Side chain choices for a nanobody against a DUF1798 family protein

A phenylalanine on a loop, with a tyrosine beside it, marks the largely helical site studied here on a DUF1798 family protein from Staphylococcaceae. A series of nanobody (VHH) variants was ranked against this target, each compared with the best design so far, called the baseline. Every gain, loss or lack of change described here is a computational estimate, and the structures too were computed rather than measured.

Target sequence: MQQLLMQLLNDVLKMVEKYETVKSTGEDYDFYVEVVPFTNDIDQQLKKLVTYEQQVTQLQYMNKQKFDLLISNIESLSVECHFKRTSRKLFNEKVKAVQYDLSYIQRNEQFL

Starting nanobody: EVQLVESGGGLVQPGGSLTLSCAASGFTSSPFFMAWYRQAPGKKRELVAGIYGDGITYYADSVKGRFTISRDNAKNSVYLQMNSLRAEDTAVYYCAAKGRIGALTEEYLYWGQGTLVTVSS

Backbone model:
């Protein structure tokens, strides 16, 4: 699980980089060349994270609802980072929430 | 059981309009992505338009400015408004939906049965 969490944290940083590029250039990423393969890769990693649901949801501050929201937020970010219409405020709030949740799970590694 | 039911297909003259509808049932939450594909005889199935839950849309170049995709998350339904129809738009149109990761599916696993659109003089 630790390797998966590190990979996802790195992928979130890539999403931030993609988003800053979209905002600076004013050009959305190409749907088939960029969005589809990136989101497919993120989806495969999220599928792996779902296999840890029972362990992760035993943590005091990570119930099923919060875990589902974490998955949903990463899935949404993986699309949203490619488009200039994405609100900077909402994108940054989602990034911060995801980074907090992934770091929380990582810090509680005793269940790994 | 997940089911997708399309409606609104039919025969229309060139320059006409149609609205396709698709109702999704059996999802535990709103589908993450909903889309319309089409397949003309002897051709590959192609993505026409797609829409994510947050309203981000995609359109094939061949339909930009003529077709509009929209969704109603409360009804798990997706719509395709088709305007300025041309003979080359003649095809079977399929609704597709992808669920959230952690639900039942990770890919485009759910398809409707299709609705025929014929554009002819």
């Amino acid at each position: 699980m630790q390797q998966l969490l590190m990979q996802l944290l790195n992928d979130v940083l890539k999403m931030v980089e993609k988003y800053e590029t979209v905002k600076s250039t004013g050009e959305d990423y190409d749907f088939y060349v960029e969005v589809v393969p990136f989101t497919n890769d993120i989806d495969q990693q999220l599928k792996k994270l779902v296999t840890y649901e029972q362990q992760v949801t035993q943590l005091q501050y990570m119930n099923k609802q919060k875990f589902d929201l974490l998955i949903s937020n990463i899935e949404s970010l993986s699309v949203e980072c490619h488009f200039k219409r994405t609100s900077r405020k909402l994108f940054n709030e989602k990034v911060k929430a995801v980074q907090y949740d992934l770091s929380y799970i990582q810090r509680n590694e005793q269940f790994l | 059981e997940v089911q997708l039911v399309e409606s609104g297909g039919g025969l229309v003259q060139p320059g006409g309009s149609l609205t396709l509808s698709c109702a999704a049932s059996g999802f535990t939450s709103s589908p993450f992505f909903m889309a319309w594909y089409r397949q003309a005889p002897g051709k590959k199935r192609e993505l026409v338009a797609g829409i994510y839950g947050d309203g981000i849309t995609y359109y094939a170049d061949s339909v930009k400015g003529r077709f509009t995709i929209s969704r109603d998350n409360a009804k798990n339904s997706v719509y395709l408004q088709m305007n300025s129809l041309r003979a080359e738009d003649t095809a079977v149109y399929y609704c597709a939906a992808k669920g959230r990761i952690g639900a039942l599916t990770e890919e485009y696993l759910y398809w409707g049965q299709g609705t025929l659109v014929t554009v002819s003089s």

Residues are numbered sequentially along each chain, not by an antibody scheme.

Round 1 made the substitution p.Ile56Ser in CDR2, where the isoleucine rested against target Glu80 and Phe83. The variant was predicted to bind much more weakly. It had no reliable pose, so the cause is uncertain, but small, polar serine would probably leave the target's ring uncovered.

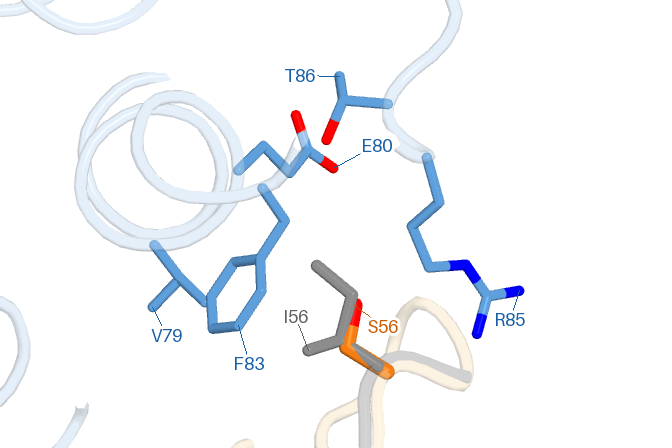
The p.Ile56Ser variant laid onto the earlier pose, with the old side chain gray, the new one orange, and target residues including Glu80 and Phe83 blue. Here and below, any dashes link polar atoms that lie close in one sampled model; only those that persist from model to model count as bonds in the text.

In round 2, p.Gly102Ile replaced a CDR3 glycine that only grazed target Val50. Predicted binding tightened, and this became the baseline. Ile102 lay against target Asp68 and Ile71, while framework Leu47 gained contact with target Tyr32. The added side chain probably buried nonpolar helix surface that glycine could not reach.

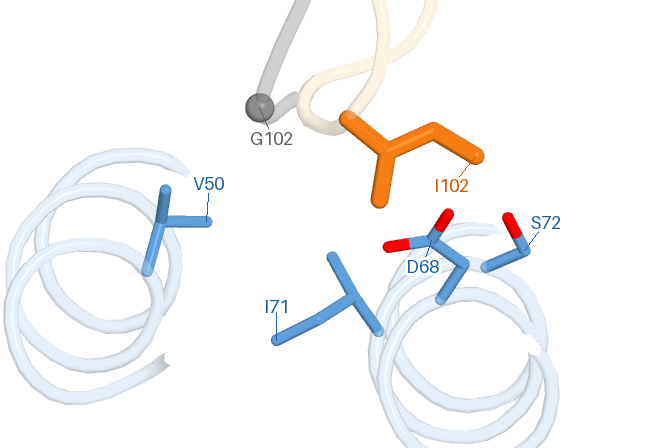
The p.Gly102Ile substitution near target Val50, Asp68, Ile71 and Ser72.

Round 3 tested p.Tyr58Val, at a CDR2 position that contacted the target's aromatic pair, Phe31 and Tyr32. The nanobody was predicted to bind more tightly, and the valine was kept. It met target Phe31 and Phe83. Binder Phe33 gained contact with target Phe31, and binder Leu47 formed a backbone hydrogen bond to target Tyr32. Meanwhile, binder Tyr52 left target Phe31, and binder Arg100 lost a salt bridge to target Glu75. The smaller residue may have let the surfaces settle together differently.

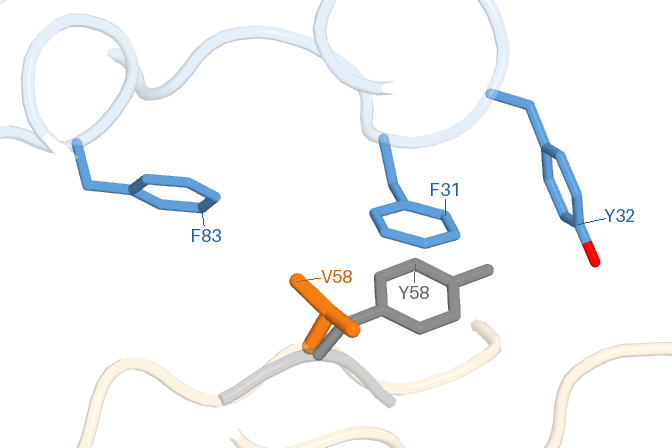
The p.Tyr58Val substitution beside target Phe31, Tyr32 and Phe83.

Round 4 introduced p.Ile101Arg in CDR3. The isoleucine touched target Asp43, Leu46, Lys47, Ile71 and Glu75, with a backbone hydrogen bond to Glu75. Modelled binding was far weaker, so isoleucine stayed. Arginine formed salt bridges with target Asp43 and Glu75 but lost the hydrogen bond and the contacts with Lys47 and Ile71. Pairing charges apparently did not repay the loss of a close fit.

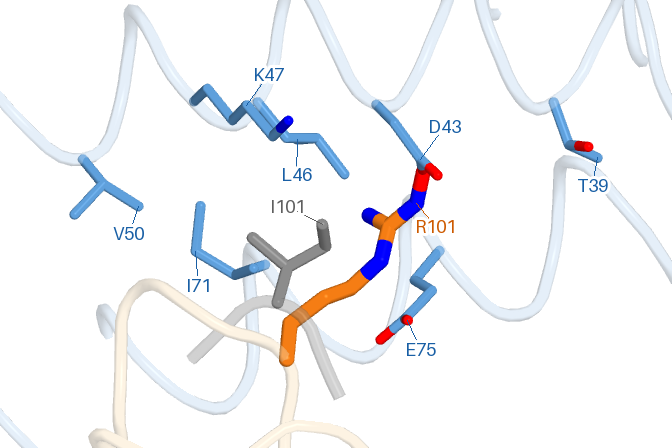
The p.Ile101Arg substitution among target Asp43, Leu46, Lys47, Ile71 and Glu75.

In round 5, p.Tyr52Arg changed a CDR2 residue that leaned on target Val79. This variant was expected to bind much more weakly and was dropped. No dependable pose emerged, though a flexible, charged chain is plausibly a poor substitute for a ring beside valine.

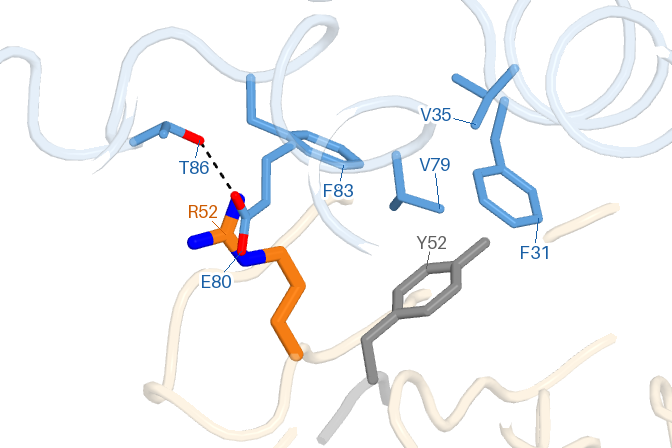
The p.Tyr52Arg substitution with target Phe31, Val79, Glu80 and Phe83.

Round 6 added a hydroxyl through p.Phe33Tyr, on a CDR1 ring that contacted target Phe31. The prediction was weaker binding, and the baseline held. Tyrosine only brushed Phe31, although binder Lys98 gained a salt bridge to target Glu75. The hydroxyl may have disturbed the fit between the rings.

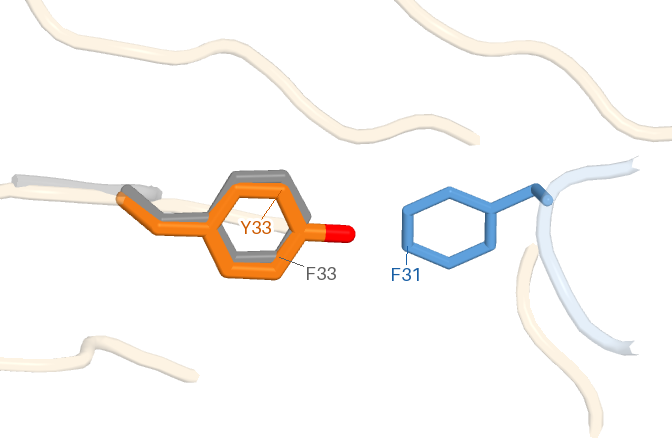
The p.Phe33Tyr substitution next to target Phe31.

Round 7 removed a hydroxyl with p.Tyr52Phe, again at the binder position facing target Val79. Binding was computed to be far weaker, and tyrosine was retained. Phenylalanine touched both Val79 and Phe31 of the target, so the contacts did not explain the loss.

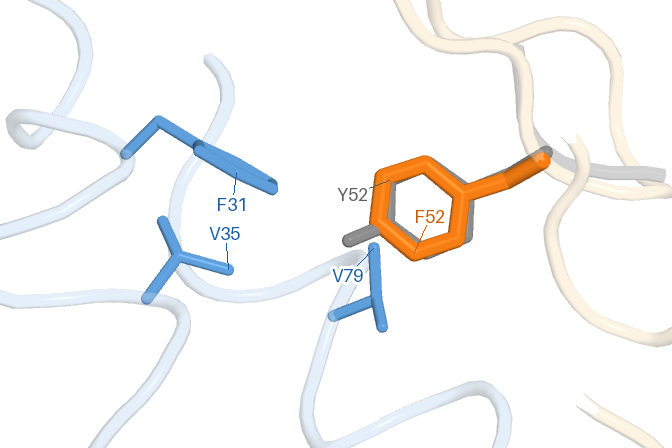
The p.Tyr52Phe substitution with target Phe31, Val35 and Val79.

In round 8, p.Arg100Lys exchanged positive residues in CDR3, where the arginine now made only glancing contact with target Glu75. The lysine version was predicted to bind more tightly and became the baseline. Its contact with Glu75 was equally marginal, leaving no evident structural reason for the gain.

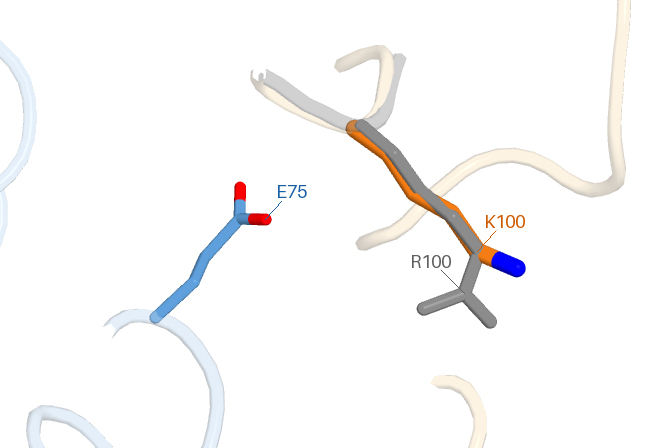
The p.Arg100Lys substitution near target Glu75.

Round 9 applied p.Ile102Arg to the binder residue lying on target Asp68 and Ile71. Predicted binding weakened sharply, and the substitution was discarded. Arginine touched target Val50 and Ile71 and formed salt bridges with Glu53 and Asp68, but it also approached the target's positive Lys64. That repulsion, along with the cost of stripping water from a charge, may have outweighed the new pairings.

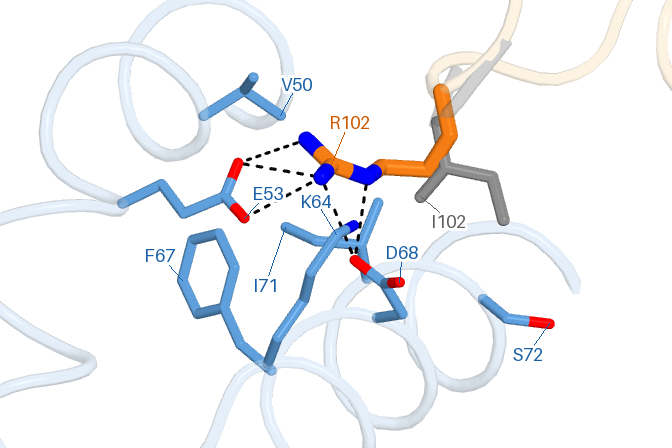
The p.Ile102Arg substitution among target Val50, Glu53, Lys64, Asp68 and Ile71.

Round 10 examined p.Phe32Tyr in CDR1, where the ring covered target Glu75, Ser76 and Val79. The variant was modelled as binding much more weakly, so phenylalanine remained. Tyrosine still touched Glu75 and Val79 and made a hydrogen bond to the Glu75 backbone, but it lost Ser76. Accommodating the hydroxyl probably shifted the ring from a better position.

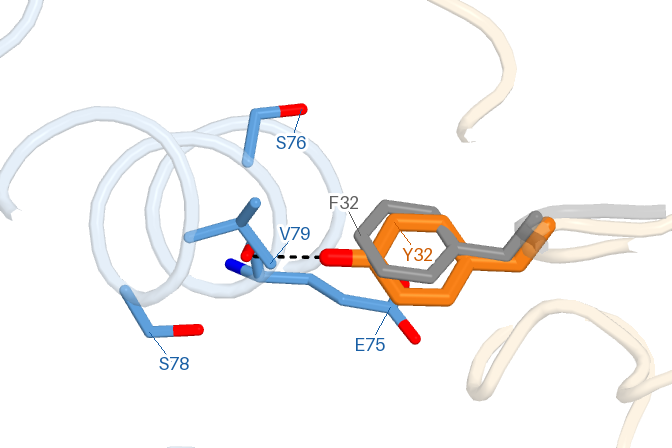
The p.Phe32Tyr substitution against target Glu75, Ser76 and Val79.

In round 11, p.Ile101Tyr put a ring in place of the isoleucine nestled among target Asp43, Leu46, Lys47, Ile71 and Glu75. Much weaker binding was predicted, and the baseline stood. Tyrosine kept the backbone hydrogen bond and contacted target Leu46, Val50 and Ile71, but binder Ile102 came away from target Asp68 and Ile71. Binder Lys98 gained a salt bridge to target Glu75, and binder Leu104 reached target Phe31 and Asn40. The bulky ring seems to have rearranged CDR3 at a net cost.

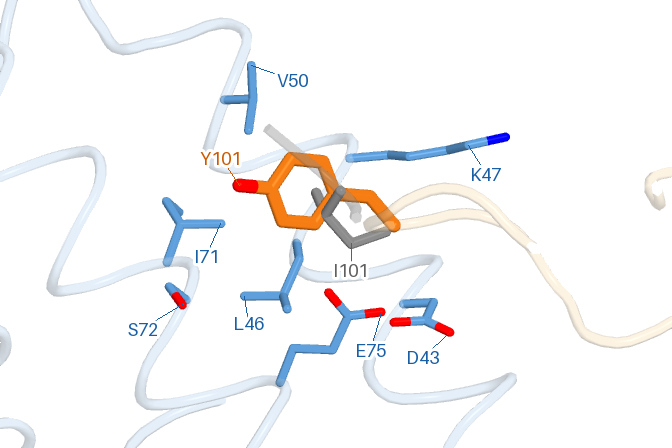
The p.Ile101Tyr substitution among target Leu46, Val50, Ile71 and Glu75.

Round 12 tried p.Gly55Ser, at a CDR2 glycine with a backbone hydrogen bond to target Arg85. The nanobody was predicted to bind far more weakly, and glycine stayed. The hydrogen bond survived, binder Asp54 moved away from the like charge of target Glu80, and binder Ile101 lost target Lys47. These changes hardly explained so large a drop, but the loop may need a backbone shape that favors glycine.

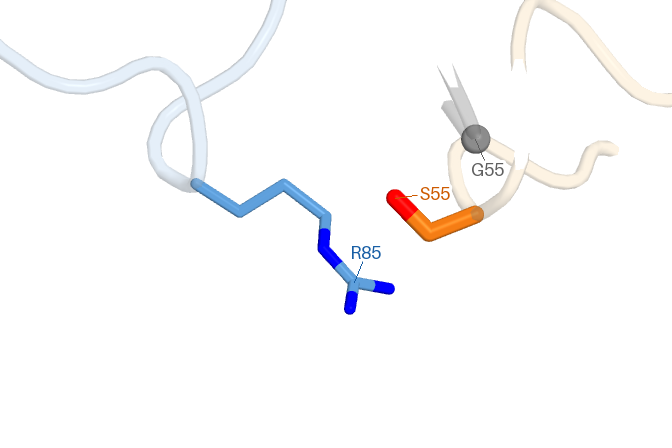
The p.Gly55Ser substitution beside target Arg85.

Round 13 repeated p.Tyr52Phe on the baseline that now carried Lys100, with the tyrosine still against target Val79. Once more, computed binding was far weaker and the variant was set aside. Phenylalanine again met target Phe31 and Val79. The repeat suggested that the hydroxyl mattered, although no target partner for it was apparent.

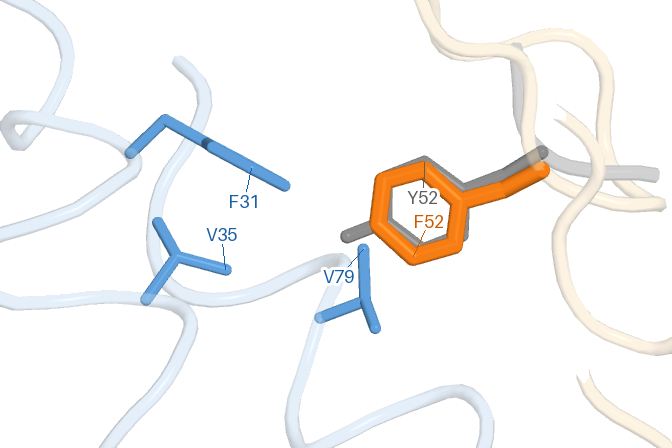
The p.Tyr52Phe substitution near target Phe31, Val35 and Val79.

In round 14, p.Gly55Glu placed an acid at the binder position whose backbone bonded to target Arg85. This was predicted to bind much more weakly and was not kept. The complex could not be modelled with confidence. Taken with the serine result, this suggested little tolerance for a side chain here, even one opposite in charge to the nearby arginine.

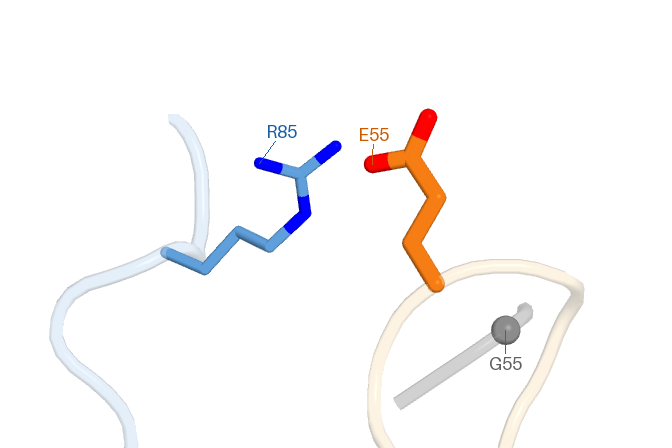
The p.Gly55Glu substitution beside target Arg85.

Round 15 made p.Ala103Asp, at a CDR3 position with no consistent target contact. Tighter binding was predicted, and the aspartate joined the baseline. It had no lasting contact either, but binder Lys98 gained a salt bridge to target Glu75, and binder Leu104 settled on target Val50. The effect was probably indirect, through the shape of the loop.

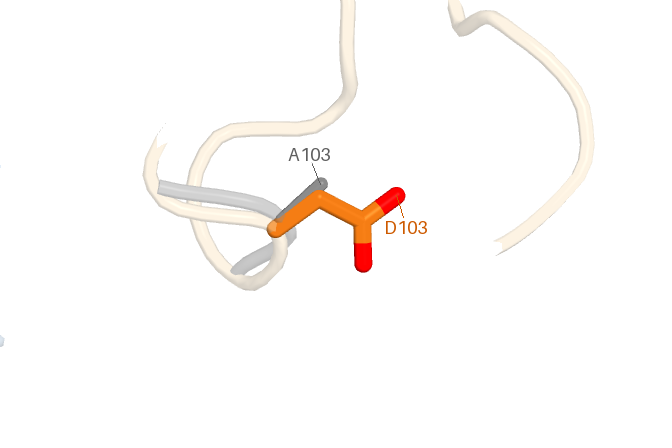
The p.Ala103Asp substitution, with no target residue close enough to draw.

Round 16 revisited p.Ile101Arg on this baseline, where isoleucine still touched target Asp43, Leu46, Lys47, Ile71 and Glu75. The variant was expected to bind more weakly, and isoleucine was retained. This time arginine kept the backbone hydrogen bond, paired with target Asp43 and lay along Leu46, Lys47, Val50 and Ile71, while binder Phe32 lost target Ser76. Preserving more of the original contacts may explain why the penalty was smaller than in round 4.

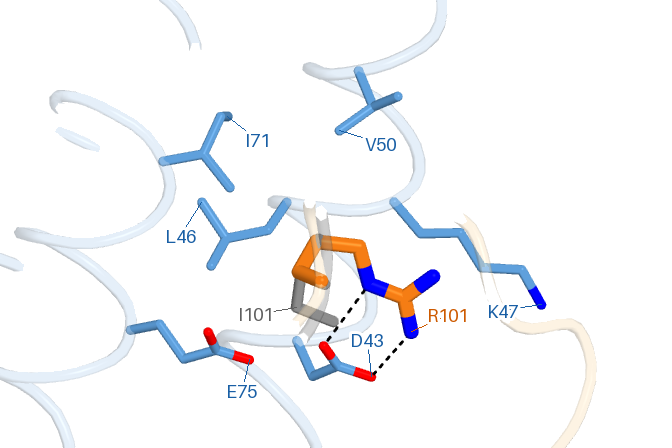
The p.Ile101Arg substitution among target Asp43, Leu46, Lys47, Val50 and Ile71.

In round 17, p.Lys100Tyr replaced the CDR3 lysine that skimmed target Glu75. Predicted binding was far weaker, so lysine stayed. With no trustworthy pose, the reason remained open, but this position may prefer a flexible, positive residue near the target's acid.

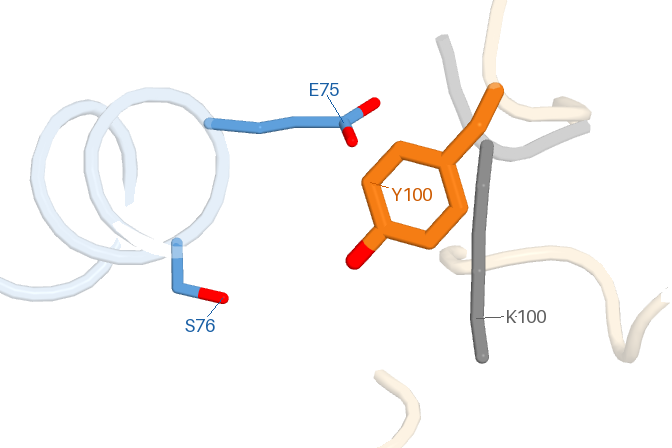
The p.Lys100Tyr variant laid onto the earlier pose, near target Glu75 and Ser76.

The best design of the series carried p.Tyr58Val, p.Arg100Lys, p.Gly102Ile and p.Ala103Asp, and it was predicted to bind much more tightly than the start, with a confidently modelled interface.

Final nanobody: EVQLVESGGGLVQPGGSLTLSCAASGFTSSPFFMAWYRQAPGKKRELVAGIYGDGITVYADSVKGRFTISRDNAKNSVYLQMNSLRAEDTAVYYCAAKGKIIDLTEEYLYWGQGTLVTVSS

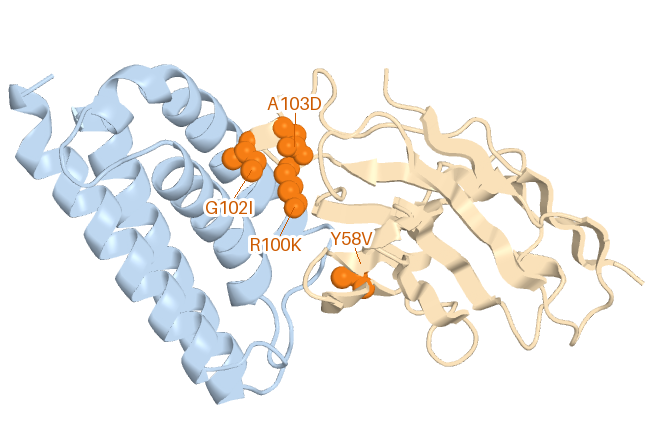
The whole final complex, with the target pale blue, the binder pale orange and the side chains that differ from the start as orange spheres.

Against this target, the predictions favor closely fitting nonpolar side chains. On the helices, that means isoleucines at binder positions 101 and 102, around target Leu46 and Ile71, with binder Phe32 and Tyr52 on target Val79. At the target's aromatic loop residues, Phe31, Tyr32 and Phe83, they favor binder Phe33, Ile56 and a compact Val58. They also favor glycine at binder position 55, lysine at 100 and aspartate at 103, for reasons that direct contacts only partly reveal. Binder Leu47 on target Tyr32, binder Lys98 between target Asp43 and Glu75, and binder Tyr108 on target Asn40 add to the modelled interface, although none was varied.

The predictions argue against replacing either CDR3 isoleucine with arginine, even where salt bridges form, and against tyrosine at binder position 100 or 101. They also disfavor serine at 56, a side chain at 55 and arginine at 52. Phenylalanine and tyrosine were not interchangeable in this binder: the models preferred the bare ring at 32 and 33, and the hydroxyl at 52.